# Designing a nanobody against a bacterial cytoplasmic protein

The target, a bacterial cytoplasmic protein or one domain of it: MTNDPLSPDHGFMLDLVHTRMPFGRYAGRRLIDLPEPYLVWFAGQGFPEGRLGRMLQSVYEIKVNGLEHLLEPLRNVKKE

The starting nanobody, numbered sequentially along its chain: QVQLQESGGGLVQPGGSLRLSCIASGRTSSIEIMGWFRQVPGKERTFVSGIEWGGGRTYYVNSVKGRFTISRDRAKNTVYLQMNSLKPEDTAVYYCAAWDDNRLDYYWGQGTQVTVSS

Co-folded model of the target and the binder:
Amino acid sequence: MTNDPLSPDHGFMLDLVHTRMPFGRYAGRRLIDLPEPYLVWFAGQGFPEGRLGRMLQSVYEIKVNGLEHLLEPLRNVKKE
Amino acid sequence: QVQLQESGGGLVQPGGSLRLSCIASGRTSSIEIMGWFRQVPGKERTFVSGIEWGGGRTYYVNSVKGRFTISRDRAKNTVYLQMNSLKPEDTAVYYCAAWDDNRLDYYWGQGTQVTVSS
Repeated sequence: MTNDPLSPDHGFMLDLVHTRMPFGRYAGRRLIDLPEPYLVWFAGQGFPEGRLGRMLQSVYEIKVNGLEHLLEPLRNVKKE
Repeated sequence: QVQLQESGGGLVQPGGSLRLSCIASGRTSSIEIMGWFRQVPGKERTFVSGIEWGGGRTYYVNSVKGRFTISRDRAKNTVYLQMNSLKPEDTAVYYCAAWDDNRLDYYWGQGTQVTVSS
């Protein structure tokens, strides 16, 4: 049992690299391309509810742990 | 499927006020955020304001903070944008938007014109 946002889930990871921010200063930008300071702000204020919030938390953890390279192979994989 | 119907646009003088409404219908159970974008001809739609449907946290672009207020009535599946102290630069087509947490994308309304002119 785990709620670790970095746990392998191929569908979740594809969603992570293809989803765009729905609101705010960076609306329309891919979640993985959000500036780290913006994600730090969310970490302090609380991430949104639902899948979007879990994805933002995962991007935050990936960036602060220096793991962005794990996302590069997925950028070019089509999401149906 | 989600259908969005906007209303409340129009022509106003600088300093005036308008209230936009947007009613959502259809399969709305996975809508997690509703809000408003606006578009000036020749440019991309840009974010104006949004509200988390469950928790009610609100977001605004800096140029409208203090002048625009977003709110929602969950019982009516309706989001509102109260626009006060309107300026000519607020002139645009305003689109209601609904973020579907299952699709990870927006549904859009048809747009309503807001014109601020002397």

All structures and outcomes here are computed predictions, not laboratory measurements.

## 1. What does valine in place of both Arg57 and Tyr59 do?

In the binder's CDR2, Arg57 hydrogen-bonds to the backbone of target Gln45 and Gly46, while Tyr59 rests against target Phe23 and Phe42. The design ranks far worse than its parent, the starting nanobody, and cannot be placed reliably on the target. Valine lacks both arginine's hydrogen-bond donors and tyrosine's ring; either loss could be responsible.

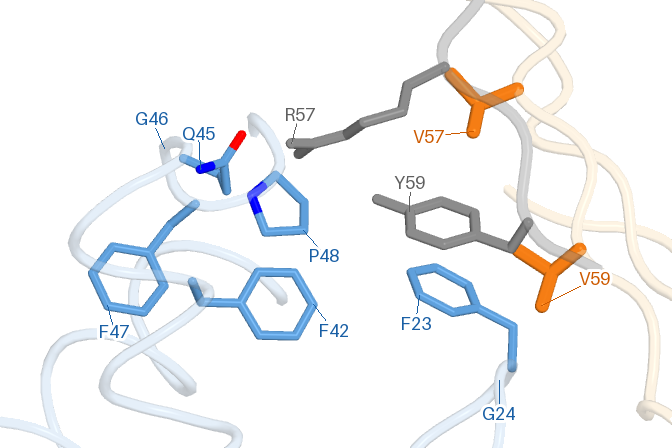
Valine in place of Arg57 and Tyr59 near target Phe23, Phe42, Gln45 and Gly46, with old side chains gray, new ones orange and target residues blue. Each close-up shows one of several predicted models, with close polar atoms joined by dashes; the discussion ignores those that don't recur across predictions.

## 2. How does phenylalanine in place of Leu104 fare?

The binder's Leu104, in CDR3, nestles against target Asp15, Arg51 and Met55. This mutation is predicted to be strongly deleterious, leaving no dependable binding arrangement. Both side chains are hydrophobic, so shape is the likely issue: a rigid ring may not fit where branched leucine does.

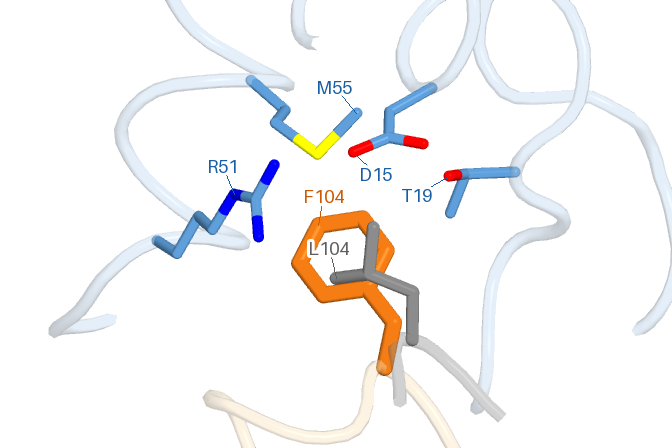
Phenylalanine in place of Leu104, with target Asp15, Arg51 and Met55.

## 3. What happens with leucine in place of Tyr59?

The binder's Tyr59 lies against two target rings, Phe23 and Phe42. The design ranks far worse, and its position on the target is uncertain. Leucine offers less flat surface, which may matter in this parent, but no contacts are available to confirm that.

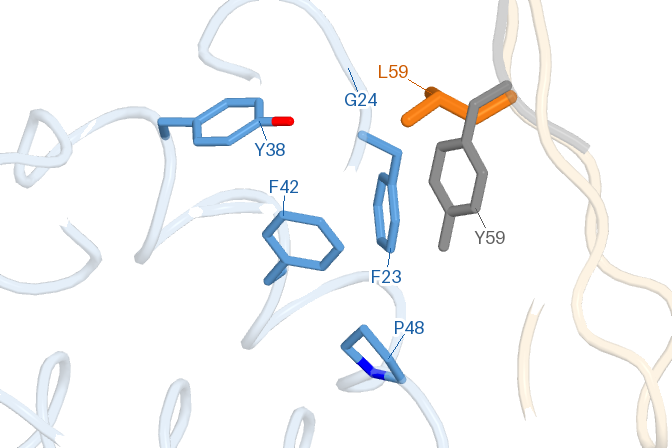
Leucine in place of Tyr59, with target Phe23 and Phe42.

## 4. What does isoleucine in place of Glu32 do?

Binder Glu32, in CDR1, sits near another negative charge, target Glu49. The mutation is predicted to be beneficial, and this design becomes the parent. Ile32 only grazes target Glu49 and Leu52, so the gain probably comes from relieving repulsion more than from new packing.

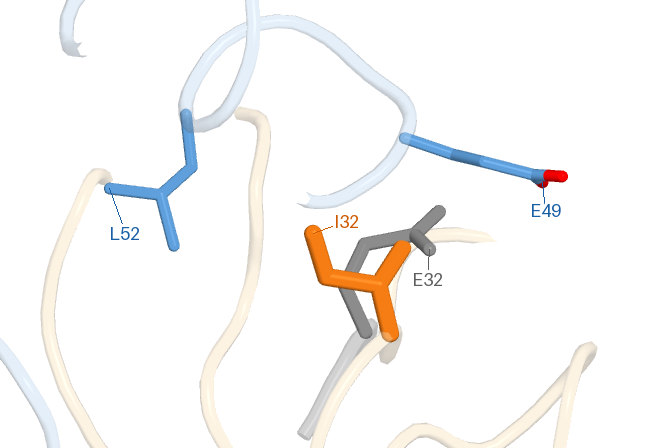
Isoleucine in place of Glu32, with target Glu49 and Leu52.

## 5. What about leucine in place of Tyr59 and asparagine in place of Tyr106?

Binder Tyr59 contacts target Phe23 and Phe42; Tyr106, in CDR3, leans on target Pro22 and hydrogen-bonds to its backbone. The pair is predicted to be neutral, and the parent stays.

Leu59 meets target Phe23 and Gly24, while Asn106 just brushes Pro22. Elsewhere, binder Trp99 gains contact with target Leu52, and the backbone of binder Asn102 hydrogen-bonds to target Arg51, perhaps offsetting the losses. Leu59 fared much worse in design 3, but both the parent and position 106 differ here, so the cause is unresolved.

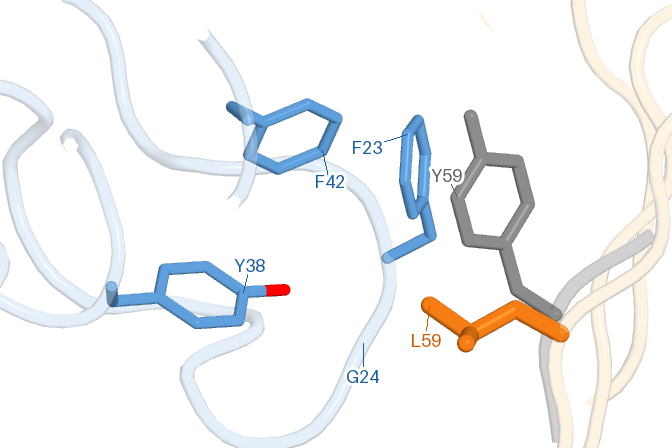
Leucine in place of Tyr59, with target Phe23, Gly24 and Phe42.

## 6. How does isoleucine in place of Trp99 fare?

The binder's Trp99, in CDR3, covers target Thr19 and Pro22. The design ranks far worse, with no convincing placement on the target. Aromatic rings pack well against proline, and isoleucine probably cannot replace tryptophan's broad face.

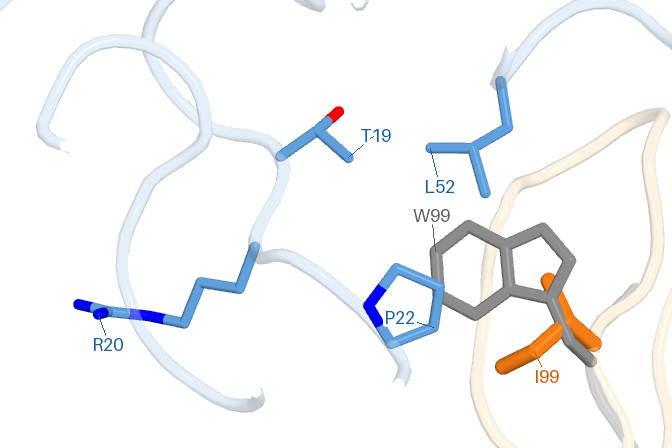
Isoleucine in place of Trp99, with target Thr19 and Pro22.

## 7. What do phenylalanine in place of Trp99 and tyrosine in place of Leu104 do?

Binder Trp99 touches target Thr19 and Pro22, and Leu104 touches target Asp15, Arg51 and Met55. Together the mutations are predicted to be highly deleterious, and no reliable complex emerges. A ring at 104 was already costly in design 2, so the smaller ring at 99 cannot be judged separately.

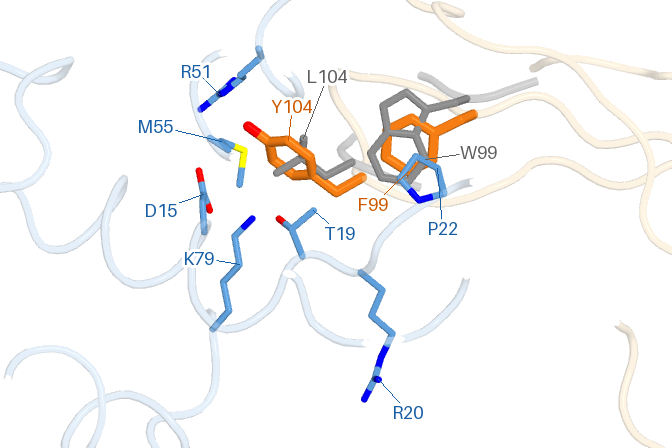
Phenylalanine in place of Trp99 and tyrosine in place of Leu104, with target Asp15, Pro22, Arg51 and Met55.

## 8. What about isoleucine in place of Tyr59 and threonine in place of Leu104?

Binder Tyr59 meets target Phe23 and Phe42, while Leu104 spans target Asp15, Arg51 and Met55. This design ranks far below the parent. Ile59 keeps only Phe23, and Thr104 only Met55. Binder Ile33 picks up target Pro22, but that apparently cannot make up for thinner packing at two sites.

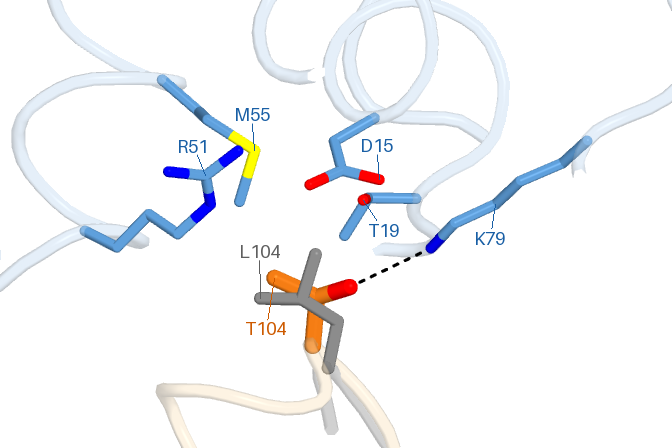
Threonine in place of Leu104, with target Asp15, Arg51 and Met55.

## 9. What follows from aspartate in place of Ile33 and tyrosine in place of Trp99?

Binder Ile33, in CDR1, packs against target Phe23, and Trp99 against target Thr19 and Pro22. The combination is predicted to be strongly deleterious. Asp33 still meets Phe23, Tyr99 retains only Pro22, and binder Arg57 gains contact with target Phe42. A charge pressed against a hydrophobic ring could be costly, as could the reduced coverage at 99.

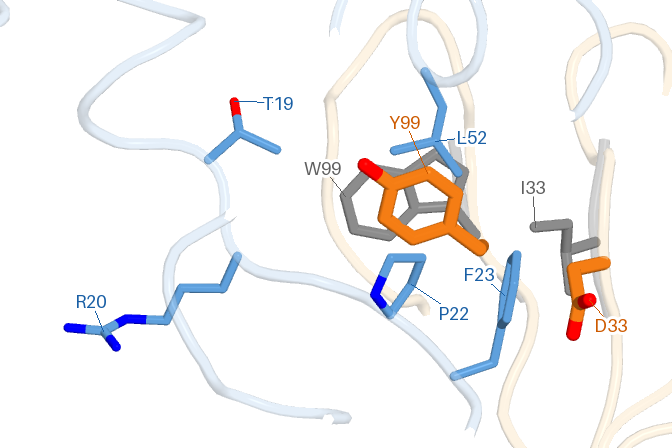
Aspartate in place of Ile33 and tyrosine in place of Trp99, with target Thr19, Pro22 and Phe23.

## 10. How do aspartate in place of Ile33 and tryptophan in place of Asp101 fare?

Binder Ile33 touches target Phe23. Asp101, in CDR3, lies against target Gly50 and Arg51 and hydrogen-bonds to the backbone of Arg51 and Leu52. The design ranks far worse and has no trustworthy binding position. Tryptophan cannot accept hydrogen bonds as a carboxylate does, though Asp33 may also be responsible.

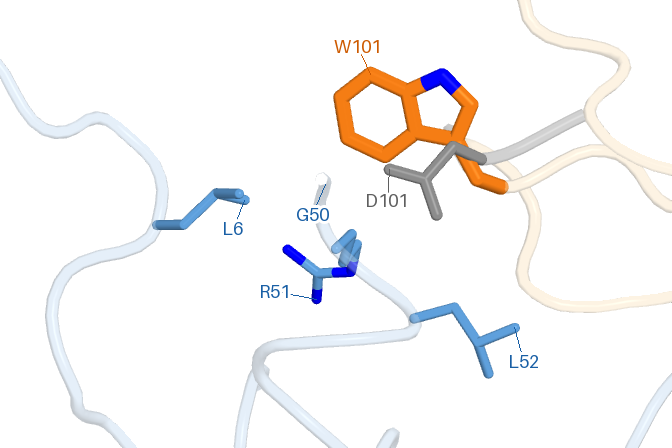
Tryptophan in place of Asp101, with target Gly50, Arg51 and Leu52.

## 11. What do tryptophan in place of Ile33 and arginine in place of Leu104 do?

Binder Ile33 rests on target Phe23, and Leu104 on target Asp15, Arg51 and Met55. The pair is predicted to be very deleterious. Trp33 keeps Phe23. Arg104 packs against Asp15 and Met55 and forms a salt bridge with Asp15, but also brings its positive charge near Arg51. That repulsion, or the extra bulk at 33, may outweigh the salt bridge.

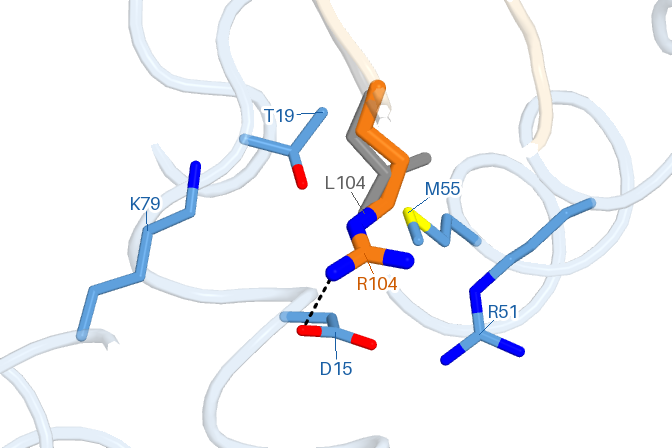
Arginine in place of Leu104, with target Asp15, Arg51 and Met55.

## 12. What about phenylalanine in place of Trp99 and tyrosine in place of Asp101?

Binder Trp99 contacts target Thr19 and Pro22, while Asp101 touches target Gly50 and Arg51 and bonds to the backbone of Arg51 and Leu52. The design ranks far worse, and its docking is unresolved. Shrinking the ring at 99 and exchanging a compact carboxylate for a ring at 101 are both plausible causes.

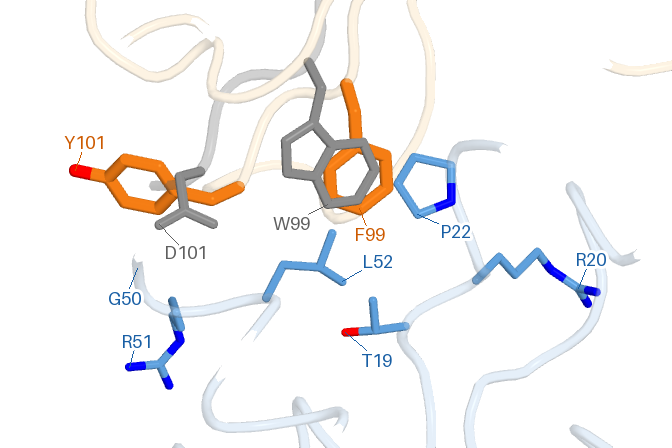
Phenylalanine in place of Trp99 and tyrosine in place of Asp101, with target Pro22, Arg51 and Leu52.

## 13. What happens with valine in place of Ile33 and asparagine in place of Asp101?

Binder Ile33 sits against target Phe23; Asp101 meets target Gly50, Arg51 and the Leu52 backbone. These mutations are predicted to be deleterious. Val33 still touches Phe23, and Asn101 keeps both backbone hydrogen bonds and the Arg51 packing, losing only Gly50. With contacts so similar, the cost may lie in the missing negative charge near Arg51 or in valine's smaller surface.

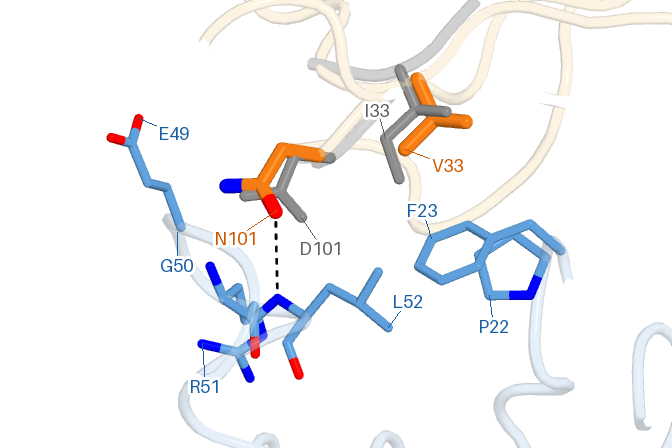
Valine in place of Ile33 and asparagine in place of Asp101, with target Phe23, Gly50, Arg51 and Leu52.

## 14. What do serine in place of Gly55 and glutamate in place of Asp101 do?

Binder Gly55, in CDR2, has no consistent target contact. Asp101 packs against target Gly50 and Arg51 and hydrogen-bonds to the backbone of Arg51 and Leu52. The design ranks better and becomes the parent.

Ser55 also makes no lasting contact. Glu101 gives up Gly50 and Leu52, but packs against Arg51, bonds to its backbone and adds a hydrogen bond to it from its own backbone. Binder Ile33 gains target Pro22, and Trp99 gains target Leu52. The longer acid may let the loop settle more snugly, although serine could contribute by restraining CDR2.

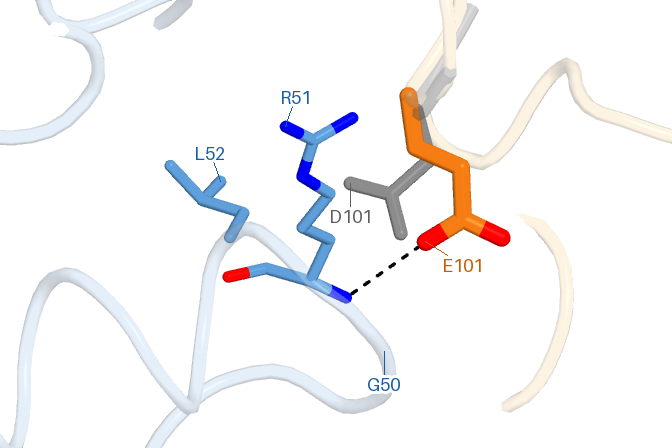
Glutamate in place of Asp101, with target Gly50, Arg51 and Leu52.

## 15. How do aspartate in place of Asn102 and phenylalanine in place of Tyr106 fare?

In CDR3, binder Asn102 only skims target Arg51, while Tyr106 packs against target Pro22 and bonds to its backbone. The predicted effect is neutral, so the parent is kept. Asp102 remains peripheral, and Phe106 retains the packing without the hydrogen bond, suggesting that this bond is dispensable.

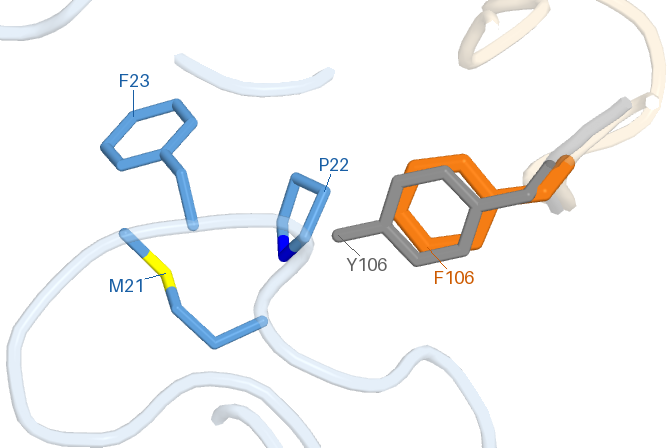
Phenylalanine in place of Tyr106, with target Pro22.

## 16. What does valine in place of Trp99 do?

In this parent, binder Trp99 bridges target Pro22 and Leu52. The mutation is predicted to be severely deleterious, with no credible bound arrangement. Valine is probably too small to span those residues, consistent with the result for isoleucine.

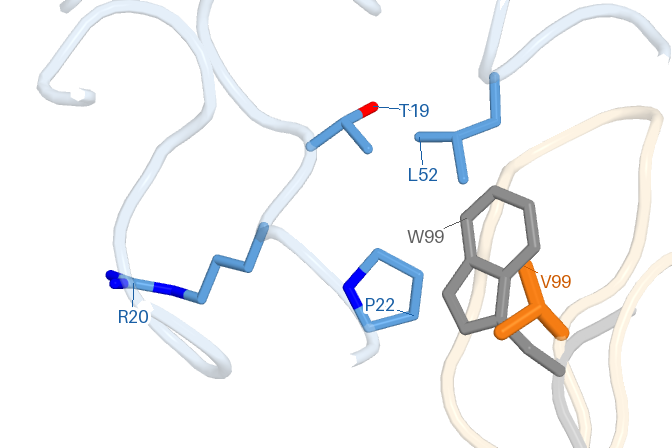
Valine in place of Trp99, with target Pro22 and Leu52.

## 17. What about threonine in place of Glu52 and aspartate in place of Tyr106?

Binder Glu52, in CDR2, rests against target Pro48, and Tyr106 packs and hydrogen-bonds at target Pro22. The design ranks far worse and cannot be positioned with confidence. Since designs with asparagine or phenylalanine at 106 were neutral, a new charge beside Pro22 or lost reach toward Pro48 is likelier to blame than losing tyrosine itself.

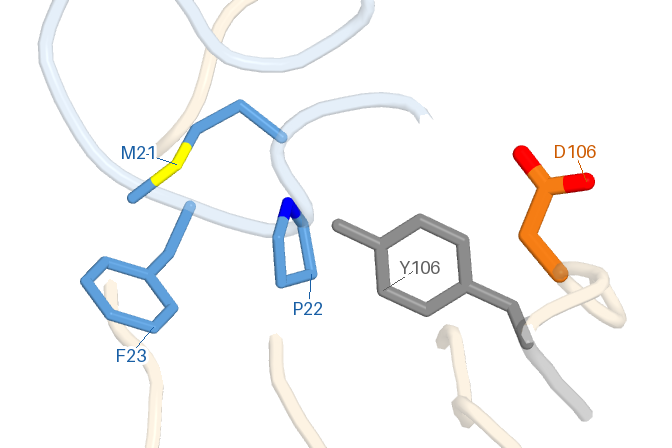
Aspartate in place of Tyr106, with target Pro22.

## What the target wants from a binder

The best overall is design 14, with isoleucine in place of Glu32, serine in place of Gly55 and glutamate in place of Asp101. It ranks far better than the starting nanobody, and its predicted interface is moderately confident.

Its sequence: QVQLQESGGGLVQPGGSLRLSCIASGRTSSIIIMGWFRQVPGKERTFVSGIEWGSGRTYYVNSVKGRFTISRDRAKNTVYLQMNSLKPEDTAVYYCAAWDENRLDYYWGQGTQVTVSS

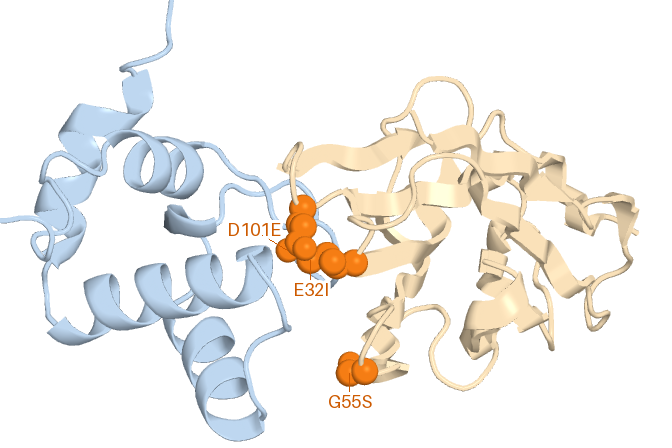
The final complex, with the target pale blue, the binder pale orange and side chains that differ from the start as orange spheres.

The predictions favor hydrophobic cover over target Pro22 and Phe23, with a large ring at binder position 99: every design lacking that tryptophan ranks far worse. Isoleucine at 33 and tyrosine at 59 complete this cover, though leucine at 59 is tolerated in one context. Framework Phe47, against target Phe23, Gly24 and Ala27, was never varied. Binder Glu52 and Arg57, at target Pro48 and Gly46, were changed only alongside other mutations, so their individual importance is uncertain.

Around target Arg51, the predictions favor an acid at binder position 101 and leucine at 104, which also reaches target Asp15 and Met55. Positions 102 and 106 appear more forgiving. They argue against a negative charge at 32, near target Glu49, against small side chains at 99 and against a ring at 104. On weaker evidence from paired mutations, they also disfavor aspartate at 33 or 106, rings at 101, and threonine or arginine at 104.